# Mutating a nanobody against a DUF2695 protein from Georgenia

A glutamate near the end of a helix, with a phenylalanine beside it, is the landmark of the site considered here. The target is a DUF2695 domain-containing protein from Georgenia (the sequence may be a single domain of it), and the binder is a nanobody. All structures are computed, and every statement about binding is a prediction drawn from a modelled interface, with no measurement behind it.

Target sequence: MSVDDGVQVLEDELAGLAELLTAPRRGECLMCFTNRMLVEFGCDRTLRWARRYAQLRSPHAYALRRRLARHGAFCDCEIFANGWDVTVPTVRDPEHGAECWPSEVTGCRGVRTGSTQPCSLWALRRRETPLR

Starting nanobody: QVQLQESGGGLVQAGGSLRLSCAASGQTSSLRIFGWFRQAPGKEREFVALITRYRGDPYYADSVQGRFTISRDNAETTVYLQMNSLKPEDTAVYYCAAQKGPIKNGRLGFDYWGQGTQVTVSS

Here is the predicted structure of the unmutated complex.
């Protein structure tokens, strides 16, 4: 029973660290959180980071998936490819092979508790509507 | 194939400071998280600090928060641990560790470990 108590303690600690690494910061908006997760840990072609944000910070955001889909986002990376732009230049990271959001953008501007709205660093991308 | 080499350990009096270094070599471009762990004689290995590769976000164990600072060199894959206000209970072998690839299934699993460096804090 008490054998391997030390192994269990470390495993519990590592699980706790994974939770901390993947949690929104205080006041952090959905877009800043999701971008931060994409830069470090990547997209798995689902809305895993957006869902995790809602689970942890916005339990009443019942229409979030539908709202993201309305703006062309069916996975976390599409939030930024199709839906929202940051108002400052991105930087290219050769290791990712893609553009990354610079951390020096001064961080998240904050949102109220329970909100899934972007903070003021993000603007909804203007969409061109096909004629005819 | 990643190799991690710690340096900077030694003997220091309580209240003193030490700076540990961890140099990574080999296929380091895949590394995403760097960490420091320690193991005192007769005790299990414990987490000390970690830092993420791209944003440089640091995280610390409660026992070292405010006293230790983890950092990295942007140009090299070298990670540092600045240890201030050292206490006798900080005496341990300190290990550098690194994890490649994205976090899978919400778990950390450090793939690479150094051989360790001894830190001894005398009263």
């Amino acid at each position: 029973m008490s054998v391997d108590d030390g192994v269990q303690v470390l495993e519990d600690e590592l699980a706790g660290l994974a939770e901390l690494l993947t949690a929104p910061r205080r006041g952090e908006c959905l877009m800043c959180f999701t971008n931060r997760m994409l830069v470090e840990f990547g997209c798995d072609r689902t809305l895993r980071w957006a869902r995790r944000y809602a689970q942890l910070r916005s339990p009443h955001a019942y229409a979030l998936r539908r709202r993201l889909a309305r703006h062309g986002a069916f996975c976390d990376c599409e939030i930024f490819a199709n839906g929202w732009d940051v108002t400052v230049p991105t930087v290219r990271d050769p290791e990712h092979g893609a553009e990354c959001w610079p951390s020096e953008v001064t961080g998240c501007r904050g949102v109220r508790t329970g909100s899934t709205q972007p903070c003021s660093l993000w603007a909804l991308r203007r969409r061109e509507t096909p004629l005819r | 194939q990643v190799q991690l080499q710690e340096s900077g350990g030694g003997l220091v009096q309580a209240g003193g400071s030490l700076r540990l270094s961890c140099a990574a070599s080999g296929q380091t471009s895949s590394l995403r998280i760097f960490g420091w762990f320690r193991q005192a004689p007769g005790k299990e290995r414990e987490f000390v600090a970690l830092i993420t590769r791209y944003r440089g976000d640091p995280y610390y164990a409660d026992s070292v928060q405010g006293r230790f600072t983890i950092s990295r060199d942007n140009a090299e894959t070298t990670v540092y641990l600045q240890m201030n206000s050292l206490k006798p209970e900080d005496t341990a072998v300190y290990y550098c560790a690194a994890q490649k690839g994205p976090i899978k299934n919400g778990r950390l699993g450090f793939d690479y470990w150094g051989q360790g460096t001894q830190v001894t804090v005398s009263s």

Residues are numbered sequentially along each chain, without an antibody numbering scheme. In the starting model, the nanobody's R32 in CDR1 and its T52, Y54 and R55 in CDR2 form hydrogen bonds with that glutamate, target E40. Binder I33, P102 and I103 lie against the neighboring F41. A helix of the target presents a stripe of leucines, L10, L14, L17, L20 and L21, which is covered by the nanobody's F37, F47, L50, Y59, L108 and F110. Binder D57 forms a salt bridge with target R25.

Each round mutates the current lead, initially the starting nanobody, and is judged against it.

1. S29D + P102G leaves predicted binding about the same. Position 29, in CDR1, has no lasting contact with the target as either serine or aspartate. In CDR3, replacing proline with glycine gives up most of the contact with target F41. Binder I103 gains contact with target A18, while L108 loses target L21. These small shifts may offset one another, and neither mutation is kept.

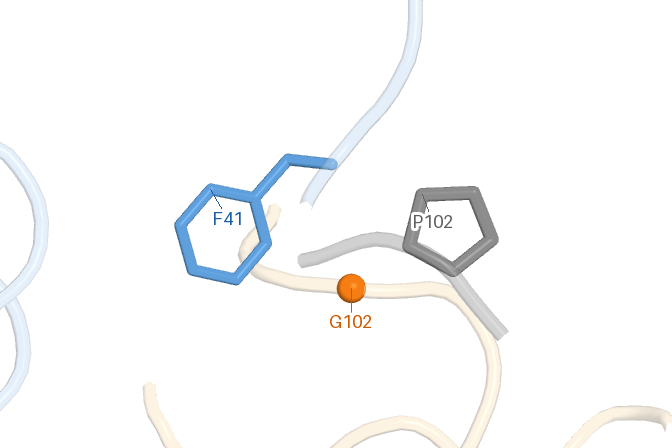
P102G beside target F41, with the old side chain in gray, the new one in orange and target residues in blue. Throughout, dashed lines are the polar contacts of just the one model drawn; the discussion ignores those that don't recur across predictions.

2. R32Y is predicted to be tolerated, with no real change in rank. The CDR1 arginine donates a hydrogen bond to the backbone of target E40, whereas the tyrosine only grazes that residue. In this background the bond appears dispensable, perhaps because CDR2 also holds E40. The current lead retains R32.

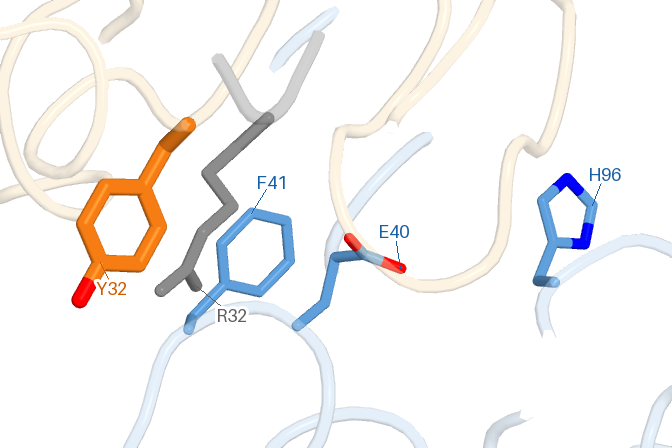
R32Y with target E40, F41 and H96.

3. P102E + L108S is disfavored by the calculation and is discarded. Both CDR3 positions lose their hold on the target: P102 had rested on F41, and L108 on L17, A18 and L21. Binder Y54 also loses target V39, although I103 picks up T22. A charged glutamate and a small polar serine are poor substitutes for hydrocarbon on such nonpolar surfaces. That probably explains the decline, though the blame cannot be divided between them.

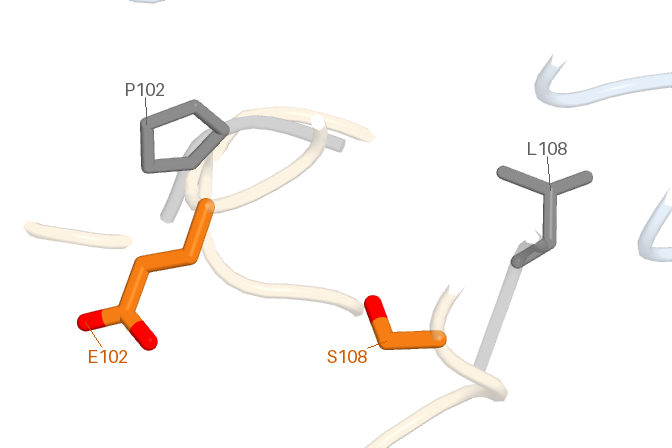
P102E + L108S, with the old binder laid onto the new pose and no target residue near enough to draw.

4. G106F + L108E ranks worse. In the current lead, G106 of CDR3 just brushes target A18, and L108 sits on the leucine stripe. The variant has no reliable modelled pose, so its contacts cannot be read. Burying a carboxylate among leucines would be costly, which makes L108E a plausible cause, but the bulky phenylalanine may contribute too. The pair is dropped.

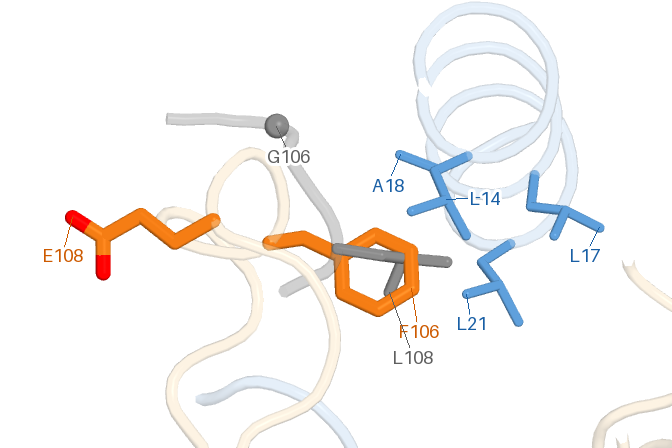
G106F + L108E laid onto the earlier design's pose, near target L14, L17, A18 and L21.

5. With R53S + R107N, the nanobody is neither more nor less likely to bind, by the model. R53 in CDR2 has only marginal contact with target E40, and the serine makes a hydrogen bond to it through the binder's backbone. In CDR3, R107 loses its faint contact with target A18 on becoming asparagine. Neither arginine side chain seems to contribute much, and the current lead stands.

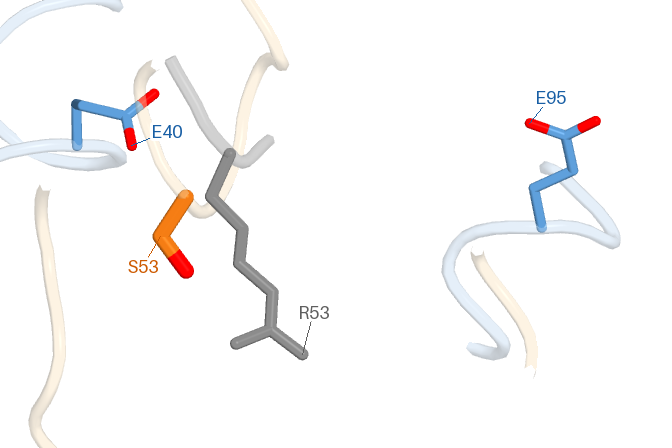
R53S with target E40 and E95.

6. R32H + P102G makes no appreciable difference to the ranking. Histidine can donate a hydrogen bond, and it preserves the one from position 32 to the backbone of target E40. As in round 1, G102 largely lets go of target F41 while binder I103 gains target A18. The proline's packing thus looks expendable, but the pair offers no predicted advantage and is not adopted.

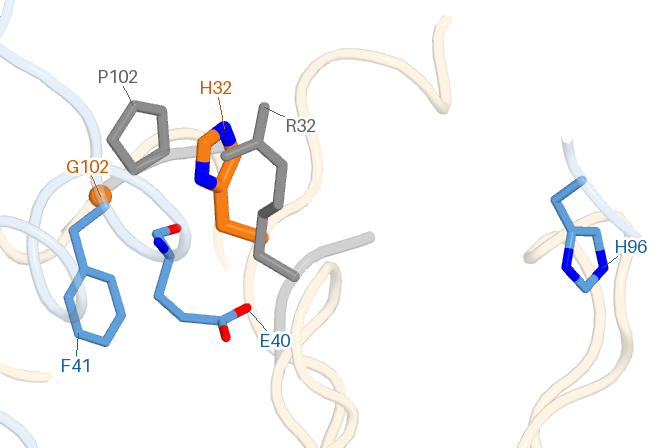
R32H + P102G with target E40, F41 and H96.

7. The calculation rates Y54H + R107L about level with the current lead. In CDR2, histidine still lies against target V39 and E40, but lacks the tyrosine's contact with H96 and its backbone hydrogen bond to E40. L107 in CDR3 trades a glancing contact with target A18 for one with A15, and binder L108 loses target L21. A smaller ring may suffice at position 54, although the contacts do not explain why these losses cost so little. Neither mutation is carried forward.

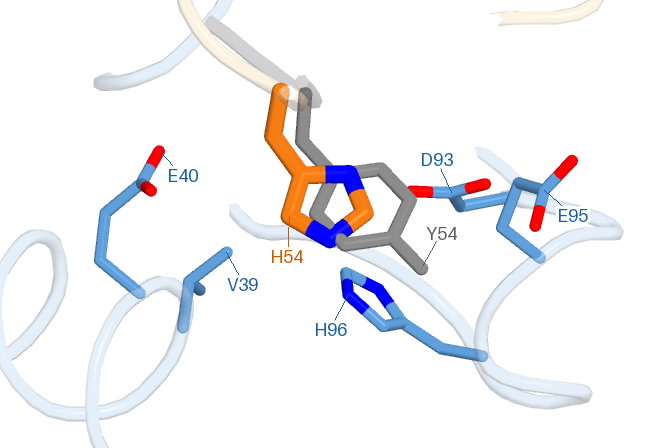
Y54H with target V39, E40, D93, E95 and H96.

8. G106L + G109T is predicted to strengthen binding. Where G106 scarcely reached target A18, the leucine extends from CDR3 to pack against target W49 and R52. A tryptophan ring and the aliphatic stem of an arginine both suit a hydrophobic partner, so this added patch is the likeliest source of the gain. Position 109 makes no steady contact before or after, but threonine could restrict the loop's shape, and the two mutations are not tested apart. The variant becomes the current lead.

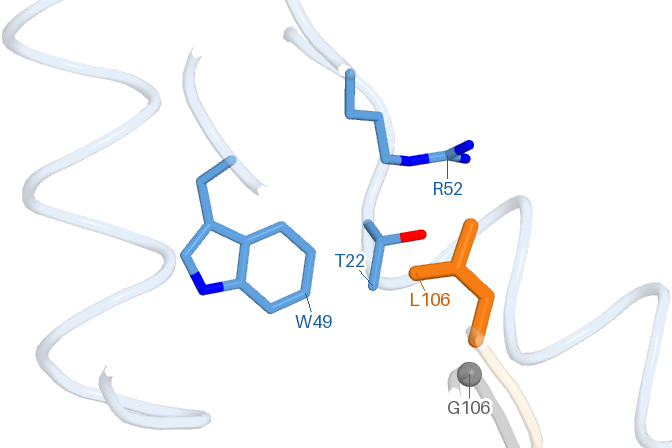
G106L with target T22, W49 and R52.

9. R32P + L108Y is predicted to be severely damaging and is rejected. In the current lead, R32 bonds to the backbone of target E40, and L108 nestles among target L14, L17, A18 and L21. The model cannot place the variant with confidence. Proline cannot donate the hydrogen bond and may distort CDR1, while tyrosine may be too large for the leucine's niche. Either or both could be responsible.

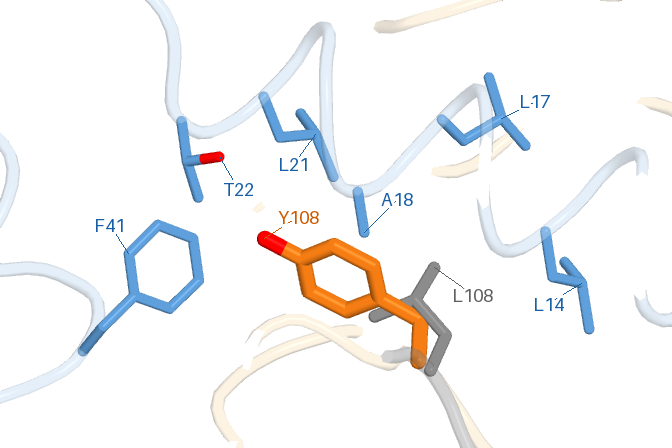
L108Y with target L14, L17, A18, L21, T22 and F41.

10. R53L leaves the rank essentially unchanged. In the current lead, this CDR2 position already forms a hydrogen bond to target E40 through its own backbone, and leucine does the same. Together with the serine of round 5, this suggests that the main chain matters here more than the side chain. R53 stays.

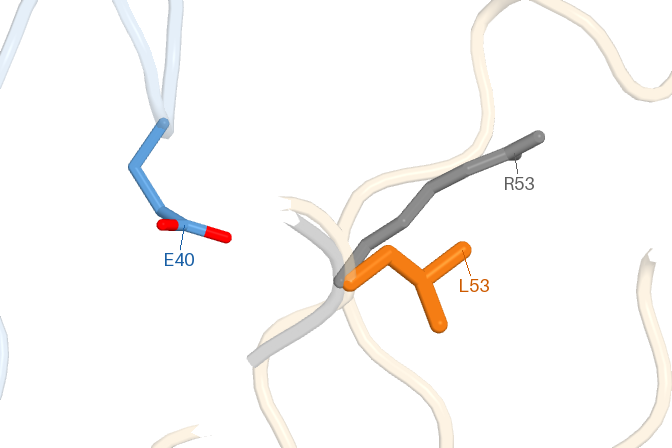
R53L next to target E40.

11. T52M + L108Y is far less likely to bind, by the model. T52 in CDR2 both packs against target E40 and forms a hydrogen bond with it, and methionine is longer and has no hydroxyl. Again no dependable pose emerges, and the variant is set aside. L108Y is common to this round and round 9, which casts suspicion on a large aromatic residue at that point on the leucine stripe. Each time, however, its partner mutation also removes a side chain that bonds to E40.

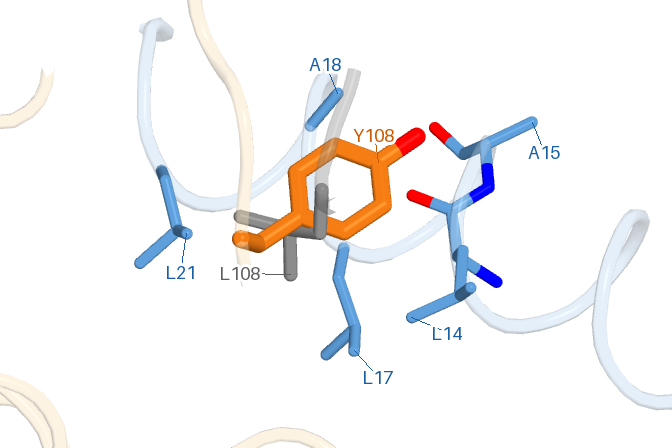
L108Y with target L14, A15, L17, A18 and L21.

12. R55Y is favored by the calculation. The CDR2 arginine lies against target R36 and E40, with its positive charge close to that of target R25. Tyrosine keeps the packing and the backbone hydrogen bond to E40, adds contact with V39 and removes the like-charge pairing. Because this is a single mutation, the predicted gain belongs to it, and it comes even though binder F110 loses target L14. Less repulsion and broader packing are the probable reasons. Y55 joins the current lead.

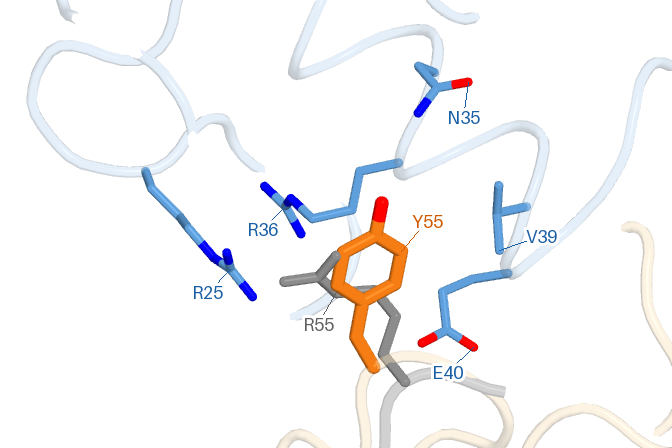
R55Y with target R25, N35, R36, V39 and E40.

13. Q99E is predicted to be neutral. Neither the glutamine nor the glutamate at this CDR3 position makes a persistent contact with the target, so the added charge presumably has little to act on. The mutation is not kept.

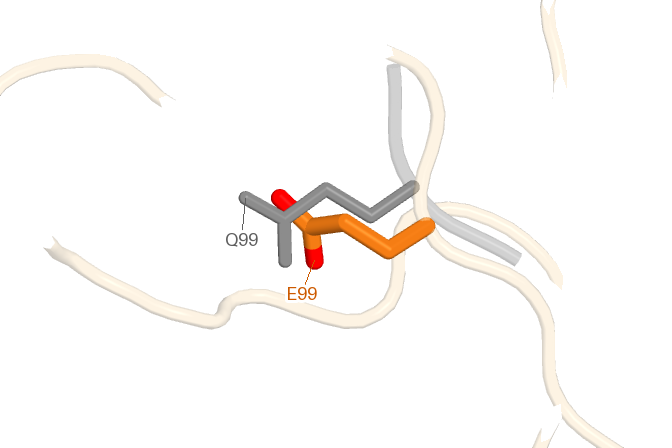
Q99E, with no target residue close enough to be shown.

14. R32Y, now made in the updated lead, is predicted to weaken binding. The tyrosine packs against target E40 but loses the arginine's hydrogen bond to its backbone, and binder F110 regains target L14. The same mutation was tolerated in round 2, where the bond was also lost, so that loss alone does not explain the result. Position 32 may matter more once positions 55, 106 and 109 have changed. The arginine is retained.

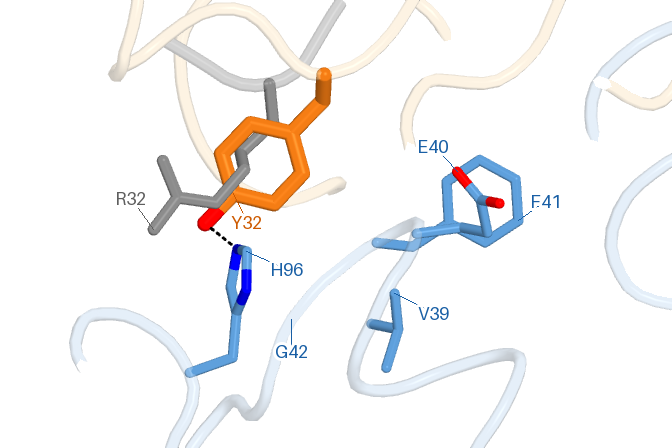
R32Y with target V39, E40, F41, G42 and H96.

15. For N105G, the ranking holds steady. The CDR3 asparagine has no stable contact, and the glycine only skims target R48. Elsewhere, binder E76 comes near the like charge of target E95, with no evident net penalty. The current lead is unchanged.

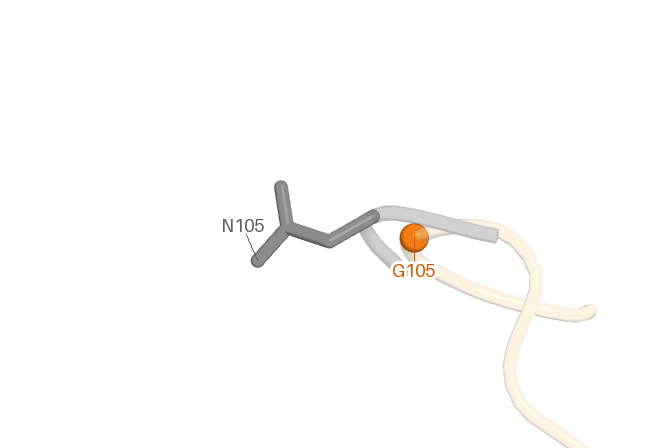
N105G, with no target residue within drawing range.

16. P102G + I103L is predicted to be advantageous and is carried forward. P102 of CDR3 by now only grazes target F41 and R48, and the glycine replacing it makes a backbone hydrogen bond to R48. L103 preserves both the isoleucine's packing on F41 and its backbone bond to R48, while binder L106 loses contact with target T22. A more flexible loop may present its backbone to the arginine more easily. P102G brought no gain with other partners in rounds 1 and 6, so the benefit may depend on L103 or on the mutations adopted since.

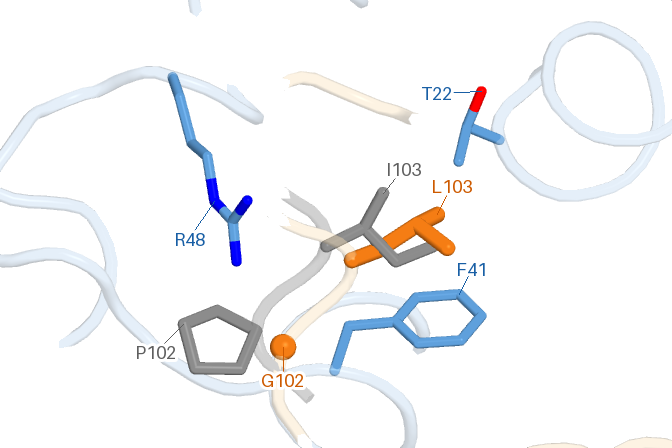
P102G + I103L with target T22, F41 and R48.

The best design overall is the lead after round 16, which carries R55Y + P102G + I103L + G106L + G109T. It ranks far better than the starting nanobody, and its interface is predicted with confidence.

Final nanobody: QVQLQESGGGLVQAGGSLRLSCAASGQTSSLRIFGWFRQAPGKEREFVALITRYYGDPYYADSVQGRFTISRDNAETTVYLQMNSLKPEDTAVYYCAAQKGGLKNLRLTFDYWGQGTQVTVSS

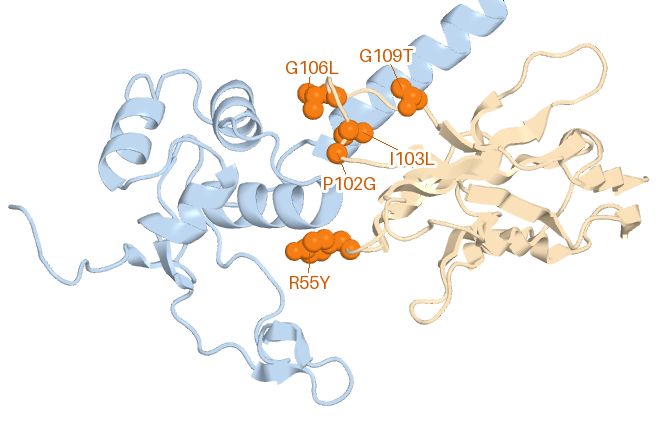
The whole final complex, with the target in pale blue, the binder in pale orange and the side chains that differ from the start as orange spheres.

For this target, the predictions favor a binder that surrounds E40 with hydrogen bonds and covers the leucine stripe with nonpolar side chains. E40 is held by binder R32, the hydroxyl of T52 and the backbone of positions 53 to 55. The side chain at 53 can vary, whereas at 55 a neutral aromatic is preferred to an arginine near target R25, which pairs with binder D57. The stripe is met by binder F37, F47, L50, Y59 and L108, although only the last of these is varied here.

In CDR3, the favored arrangement has leucine at 106 against target W49 and R52, introduced together with T109. It also has glycine at 102 and leucine at 103, which offer their backbone to target R48 while L103 joins I33 on target F41. The changes tried at 29, 99, 105 and 107 make little predicted difference.

The calculations argue against tyrosine at 32 once the other gains are in place, and against replacing L108. Every variant with serine, glutamate or tyrosine at 108 ranks worse, though each also carries a second mutation. Those partners, P102E, G106F, R32P and T52M, remain suspect as well.